# Editing a nanobody against a Stenotrophomonas HNH domain protein

The target was an HNH domain-containing protein from Stenotrophomonas, and the sequence used may be just one domain of it.

Target sequence: MSTKTLKTLRTHSFHAQQGRCYYCSSPMWLCSPDELGLRPRSAALFRCTAEHLLARQDGGKDVADNVVAACHLCNLRRHKRPTPAPSPDAYRVRVQQRMAKGTWRPALSKVAAHKGFHALS

The site lay mainly along the loops and short helical stretches from S26 to F46 of the target, which mix hydrophobic, acidic and basic side chains. The binder was a 125-residue nanobody that faced this surface with its CDR loops.

Starting design: DVQLVESGGGLVQPGGSLRLSCAASGRTFSILIMGWFRQAPGKAREFVVAINWMGETYDAVSLEGRFTISRDNAKNTVYLQINSLRPEDTAVYYCASVTRPDSSSVRSEERYDYWGQGTLVTVSS

Predicted starting complex, target first:
């Protein structure tokens, strides 16, 4: 298993998802926050990560069917507890419900987070 | 696709102010960044200022903060406020948008995938 393979799968998923998080649909940056015009303070939670739908420790493989692109926030929160992560489908529903209510992403820029130029959905 | 229409250009005196508008239509839900560029006669087009979907703004260091971008989300419109106008600010001002993922900087014109037709600002004595 190589880091190059996982990075390739992440990058492939990023482009297949048009640069949007698998769970919350927020824009993600791949190489640099400058891709999204983000200041460093705002940038960390929008970073694109490789998300294993079935965790590697539970037998998940580094294959296209098991790797999606997710923003750092969604990846971090899905794996926050030592108990098994919620299923991808249940988690996605929860995230999207909270995104619709405006209660998922931290209020780093509340005026800007009010959808900017359009809804992020 | 996204369509961008600039307005508000015209003739102004040195020291004056002007506000340009850029109205976006079409697939506006895909817009990540709106920016302003300008092109003086015989010169390359240069970055002026941009605003991202979160409201963070970025300006050209060389323009000394005389150019301010703001937005009205309800109208899908961004504004460029130009203060303390100088003859060197004479240019066609272009609105541009970023909708696609790319590794290029927001200050690079290659990053922007949709462009307006421009509005002329003339600053004369």
């Amino acid at each position: 298993m190589s880091t190059k393979t996982l990075k390739t799968l992440r990058t492939h998923s990023f482009h297949a998802q048009q640069g949007r998080c698998y769970y919350c649909s927020s824009p993600m940056w791949l190489c640099s926050p400058d891709e999204l015009g983000l200041r460093p303070r705002s940038a960390a939670l929008f970073r694109c990560t490789a998300e294993h739908l079935l965790a590697r420790q539970d037998g998940g493989k580094d294959v296209a069917d098991n790797v999606v692109a997710a923003c750092h926030l969604c990846n971090l929160r899905r794996h926050k507890r030592p108990t098994p992560a919620p299923s991808p489908d249940a988690y996605r529903v929860r995230v999207q419900q909270r995104m619709a209510k405006g209660t998922w992403r931290p209020a780093l820029s509340k005026v800007a987070a009010h959808k900017g130029f359009h809804a992020l959905s | 696709d996204v369509q961008l229409v600039e307005s508000g250009g015209g003739l102004v005196q040195p020291g004056g102010s002007l506000r340009l508008s850029c109205a976006a239509s079409g697939r506006t839900f895909s817009i990540l960044i709106m920016g302003w560029f300008r092109q003086a006669p015989g010169k390359a087009r240069e970055f002026v200022v941009a605003i991202n979907w979160m409201g963070e703004t970025y300006d050209a260091v060389s323009l000394e903060g005389r150019f301010t971008i703001s937005r009205d989300n309800a109208k899908n419109t961004v504004y460029l406020q130009i203060n303390s106008l100088r003859p060197e600010d004479t240019a066609v001002y272009y609105c541009a948008s970023v909708t696609r993922p790319d590794s290029s900087s927001v200050r690079s014109e290659e990053r922007y995938d949709y462009w307006g037709q421009g509005t002329l600002v003339t600053v004369s004595s």

Residues are numbered sequentially along each chain, not by an antibody scheme. Every structure and outcome here came from computational prediction, and none was measured in a laboratory. Each trial edited the working design, meaning the best one so far, and was compared with it.

## Trial 1: E56I

With E56I, the complex was predicted to be far more loosely bound. In CDR2, the binder's E56 had rested against the target's R39 and hydrogen-bonded to both the R39 backbone and S42. The variant could not be placed reliably on the target. Isoleucine is branched and has no polar tip, so the loss of hydrogen bonding was a likely cause. The starting design was kept.

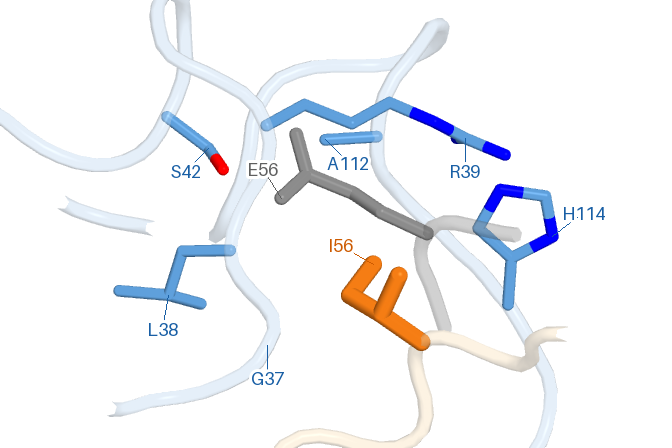
E56I near target R39 and S42, with the old side chain in gray, the new one in orange and target residues in blue. Dashes in these pictures mark polar contacts in a single prediction; only those that persist from model to model count as bonds in the text.

## Trial 2: N52M

The N52M variant was assessed next, and its predicted binding was far weaker than that of the working design. N52, also in CDR2, had made a hydrogen bond to the backbone of target G37. With methionine, no dependable binding arrangement emerged. A longer, nonpolar side chain probably could not replace a compact amide at an exposed stretch of backbone. The edit was dropped.

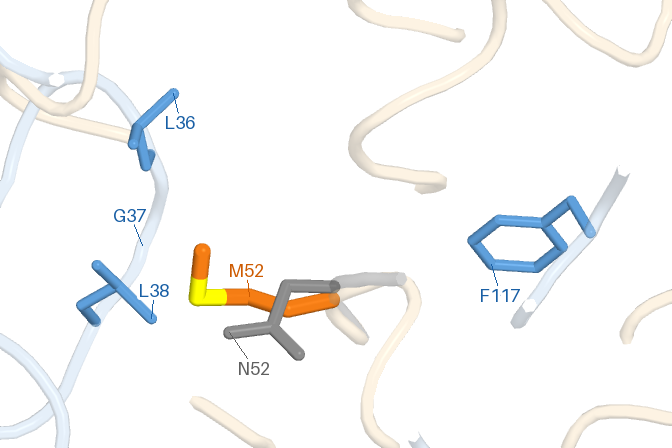
N52M laid onto the earlier design's pose, near target L36, G37 and L38.

## Trial 3: G55N/P101E

As for G55N/P101E, this binder was expected to hold the target far more loosely. G55 in CDR2 had only grazed target A112, while P101 in CDR3 had packed against F14, Q18 and G19. The model found no convincing placement for the variant. Replacing a rigid, nonpolar ring with a flexible acid may have disturbed CDR3, but the effects of the two edits could not be separated. Neither was kept.

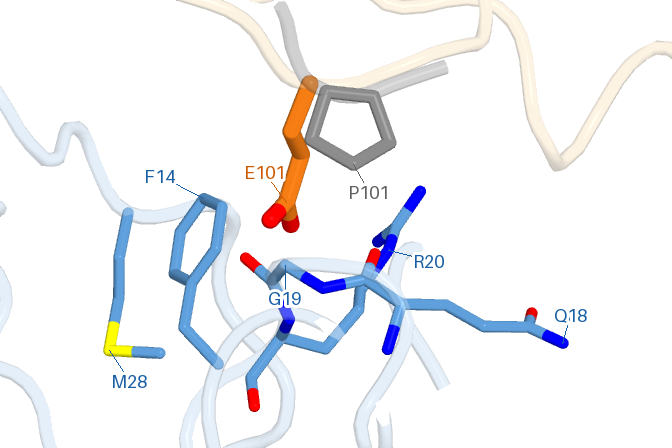
P101E laid onto the earlier design's pose, near target F14, Q18 and G19.

## Trial 4: M54W/D102S

With M54W/D102S, the modelled complex seemed more tightly bound. M54 in CDR2 had packed only against target F46, whereas W54 spread across P27, L36, L38, F46 and L108. The binder shifted, and its neighbouring W53 gave up L36, L38 and F46. In CDR3, S102 brushed target D34 and E35, where D102 had brushed E35.

A broad aromatic ring plausibly suited this hydrophobic patch, and removing an acid near the target's acids may have eased repulsion. Either could have produced the gain. Both edits entered the working design.

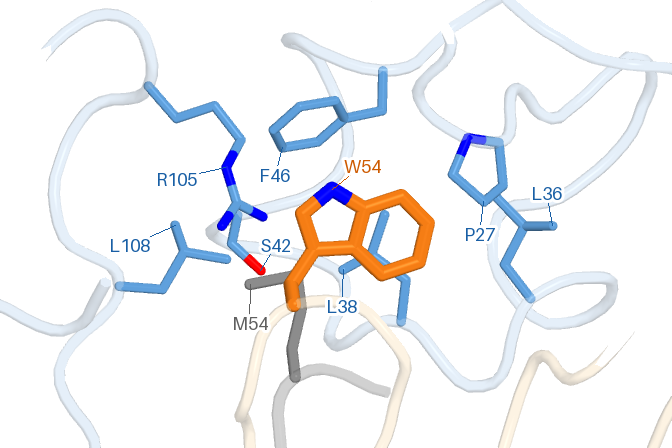
M54W among target P27, L36, L38, F46 and L108.

## Trial 5: E56Q

For E56Q, computed binding was about on par with that of the working design. Q56 kept the packing against target R39 and the hydrogen bond to its backbone, but lost the bond to S42. Glutamine has the reach of glutamate without the charge. Read alongside E56I, this suggested that a long polar side chain meeting R39 mattered more than the negative charge or the S42 bond. E56 stayed.

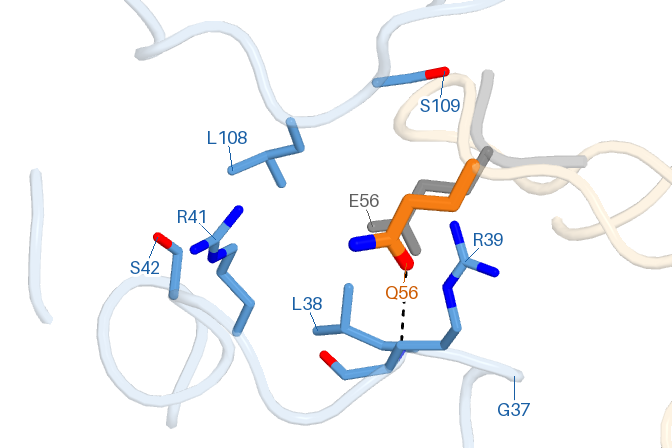
E56Q beside target R39 and S42.

## Trial 6: W53L/E56G

Turning to W53L/E56G, the binder was predicted to grip the target far more loosely. By now W53 lay against target S26, P27 and R105, and E56 still engaged R39 and S42. The variant had no trustworthy bound structure. Leucine offers less surface than tryptophan, and glycine removes the side chain altogether, so either edit might have been enough to cause the loss. Both were discarded.

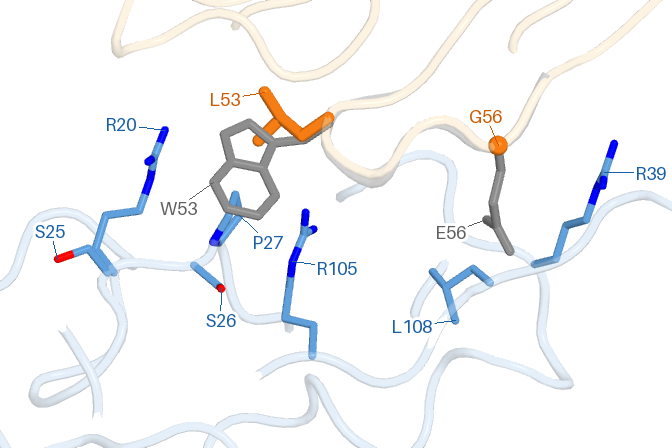
W53L/E56G laid onto the earlier design's pose, near target S26, P27, R39 and R105.

## Trial 7: N52S

With N52S, the complex appeared far more loosely bound in the prediction. The hydrogen bond from N52 to the backbone of target G37 was again at stake, and the variant could not be docked with confidence. Serine can form hydrogen bonds but is shorter than asparagine. Together with N52M, this implied that the position needed the right reach and geometry as well as polarity. N52 was retained.

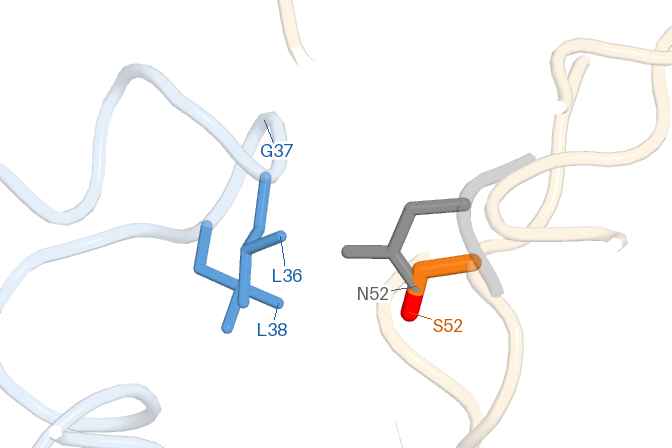
N52S near target L36, G37 and L38.

## Trial 8: F29Y/Y58N

The F29Y/Y58N variant had far weaker predicted binding than the working design. In CDR1, Y29 preserved the hydrogen bond that the F29 backbone had made to target R20. In CDR2, Y58 had hydrogen-bonded to the G37 backbone and packed against R39, but N58 made no lasting contact. The binder's I33 gained packing against target L36, evidently too little to compensate.

The contacts pointed to the loss of the long tyrosine side chain at 58, though F29Y was not tested alone. The pair was dropped.

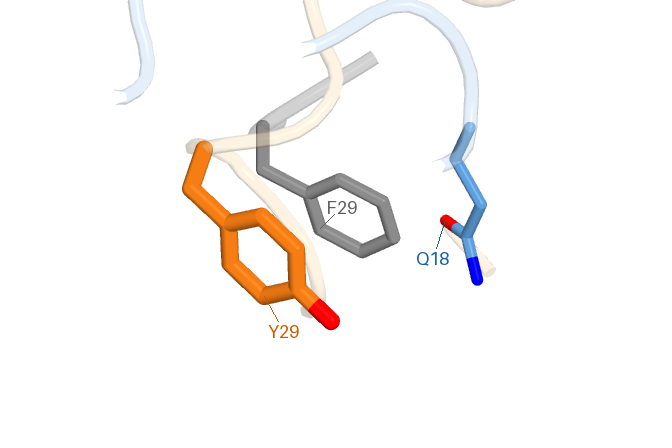
F29Y near target Q18.

## Trial 9: S102E/R111P

As for S102E/R111P, the binder was modelled as holding the target far more loosely. Both positions lie in CDR3, where S102 had lightly touched target D34 and E35, and R111 had hydrogen-bonded to the backbone of both. No reliable complex was found for the variant. Proline cannot donate those bonds and restricts the loop, while glutamate could have brought negative charge close to the target's acids. Either might explain the result, and neither was kept.

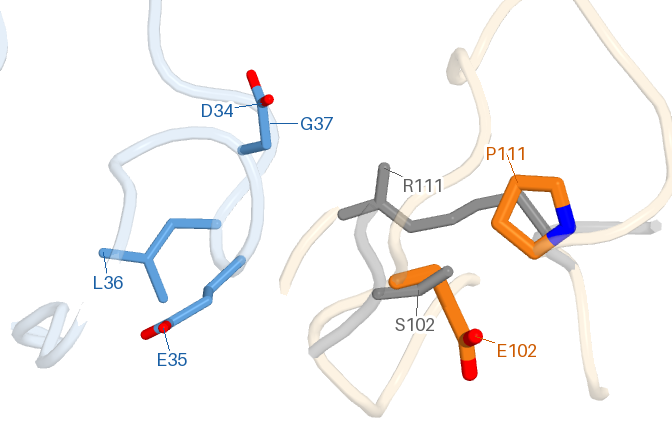
S102E/R111P laid onto the earlier design's pose, near target D34 and E35.

## Trial 10: R111N

With R111N, the predicted complex seemed far more loosely bound. The variant lacked a credible placement, and this time the loss could be assigned to position 111 alone. Arginine is long, positively charged and rich in hydrogen-bond donors, which suits the backbone carbonyls of acidic D34 and E35 on the target. Asparagine was probably too short to take over, and it carries no charge. R111 remained.

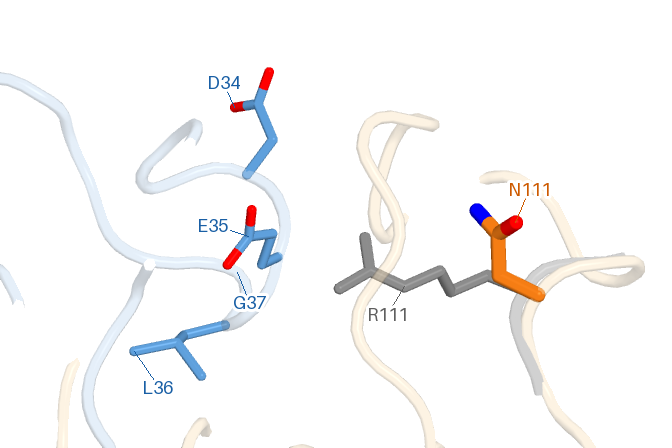
R111N laid onto the earlier design's pose, near target D34 and E35.

## Trial 11: L32I/V106L

For L32I/V106L, predicted binding roughly matched that of the working design. In CDR1, L32 had packed against target P27 and L36, and I32 kept only L36. In CDR3, L106 skimmed G37 just as V106 had. These modest exchanges between hydrophobic side chains seemed tolerable together, but offered no clear benefit. The working design was unchanged.

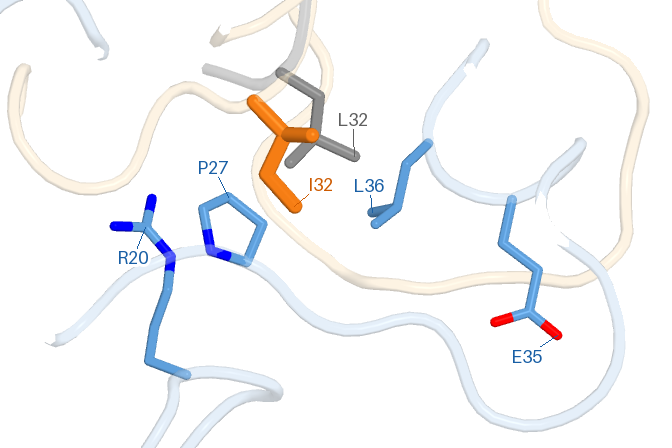
L32I near target P27 and L36.

## Trial 12: G55D

Turning to G55D, the binder was expected to hold the target more tightly. Neither glycine nor aspartate at this CDR2 position made a persistent contact with the target, so the contacts did not explain the gain. Aspartate might have steadied the loop or complemented the target's basic residues from a distance, but both ideas were conjecture. G55D joined the working design.

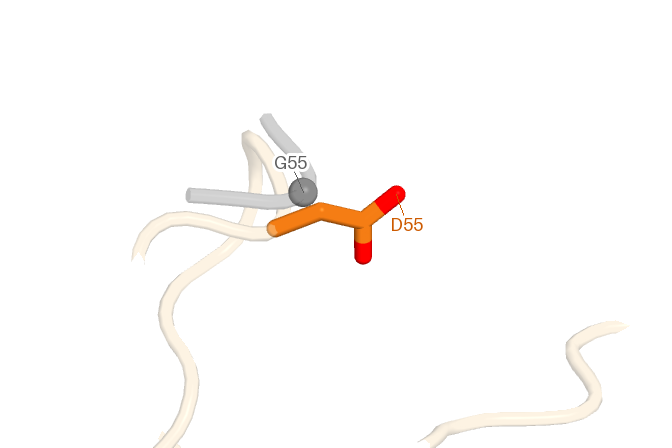
G55D, with no target residue close enough to be drawn.

## Trial 13: P101F/S103G

With P101F/S103G, the computed complex was far more loosely bound. P101, which now packed against target E35, gave way to a phenylalanine that reached F14, G19, P27 and L36. G103 grazed E35, where S103 had grazed D34. The binder shifted, and its W53 lost a contact it had been making with target R20.

The wider packing of F101 thus came with a poorer result. Removing proline and adding glycine may have made CDR3 too flexible, or the large ring may have pushed the binder out of place. Both edits were set aside.

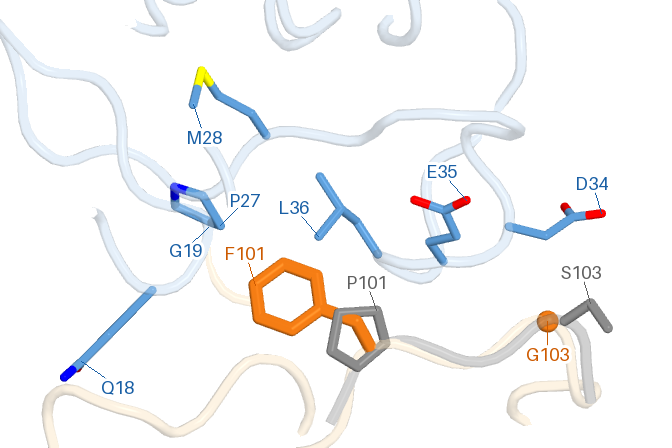
P101F/S103G near target G19, P27, D34, E35 and L36.

## Trial 14: W54F/S103R

The W54F/S103R variant showed stronger predicted binding than the working design. F54 still covered target P27, L36, L38, F46 and L108, but let go of R105. The binder's W53 picked up S26 and R105 while losing R20. In CDR3, R103 packed against target S32, where S103 had only brushed D34.

The smaller ring may have filled the patch while leaving more room for W53. Arginine may also have suited the acidic neighbourhood, although no salt bridge appeared. The credit could not be divided, and both edits were carried forward.

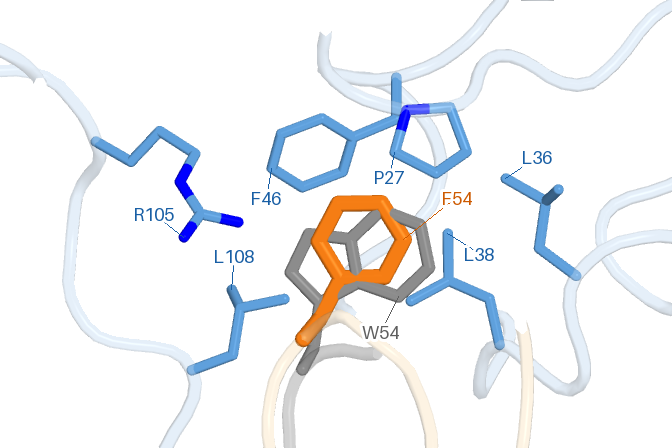
W54F among target P27, L36, L38, F46, R105 and L108.

## Trial 15: Y58D/P101F

As for Y58D/P101F, the binder was predicted to hold the target more loosely. D58 made no stable contact, forfeiting the tyrosine's hydrogen bond to the backbone of target G37 and its packing against R39. F101 again exchanged E35 for F14, G19, P27 and L36. Aspartate was presumably too short to replace tyrosine, even with an arginine nearby to attract it. Both edits echoed earlier losses, but neither was isolated, and neither was kept.

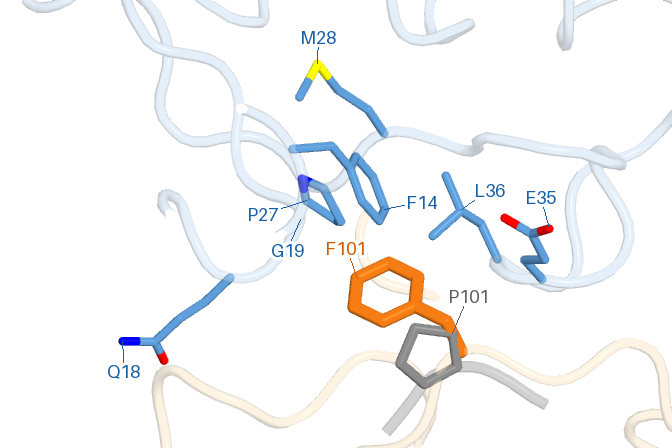
P101F near target F14, G19, P27, E35 and L36.

## Trial 16: E56T/S102A

With E56T/S102A, the modelled complex seemed far more loosely bound. E56 had been hydrogen-bonding to target S42 and the R39 backbone while packing against R39 and L108, and S102 had only skimmed D34 and E35. The variant could not be positioned with confidence. Threonine's short reach was the likelier cause, given the earlier edits at 56, though S102A may have contributed. The pair was dropped.

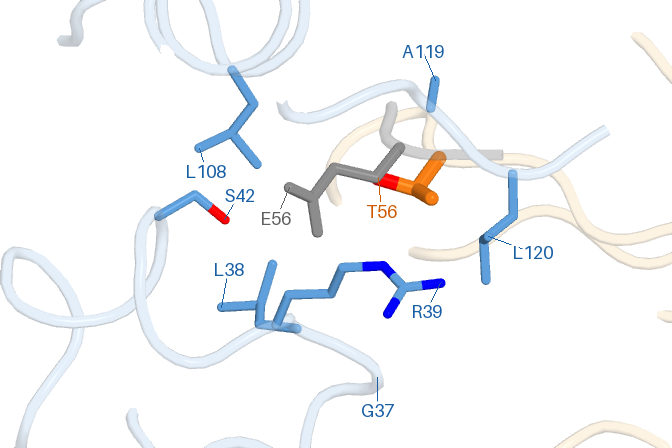
E56T near target R39, S42 and L108.

## The final design and what this target wants

The best design was the one from trial 14, which differed from the start by M54F/G55D/D102S/S103R. It was predicted to bind far better than the starting design, with a confidently modelled interface.

Final design: DVQLVESGGGLVQPGGSLRLSCAASGRTFSILIMGWFRQAPGKAREFVVAINWFDETYDAVSLEGRFTISRDNAKNTVYLQINSLRPEDTAVYYCASVTRPSRSSVRSEERYDYWGQGTLVTVSS

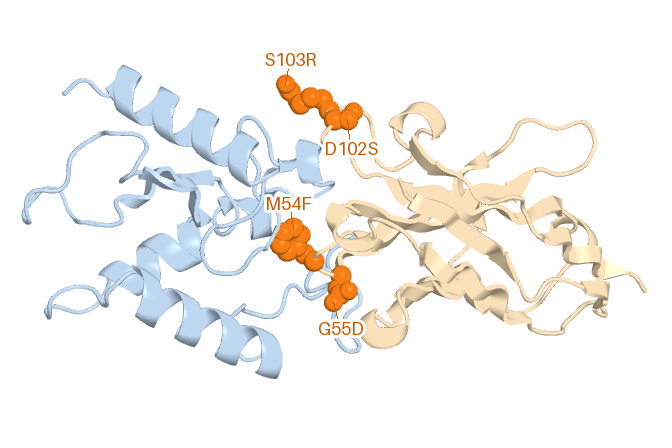
The whole final complex, with the target in pale blue, the binder in pale orange and the side chains that differ from the start as orange spheres.

The predictions favored a binder that read the target's backbone from D34 to R39 with side chains of the right length. That meant asparagine at 52 for G37, glutamate or glutamine at 56 for R39, and arginine at 111 for D34 and E35, each supported by single edits. Tyrosine at 58, spanning G37 and R39, also appeared important, though it was only changed in pairs.

Beside this polar network, they favored an aromatic ring at binder position 54 over the target's P27, L36, L38, F46 and L108, with W53 next to it against S26, P27 and R105. Aspartate at 55 helped without a steady contact. Serine at 102 and arginine at 103 came with paired gains, consistent with keeping acids away from the target's D34 and E35.

The predictions argued against shortening the polar side chains at 52, 56, 58 and 111 or making them nonpolar. Every variant that replaced P101 also fared worse, always alongside another edit, even when the new side chain touched more of the target.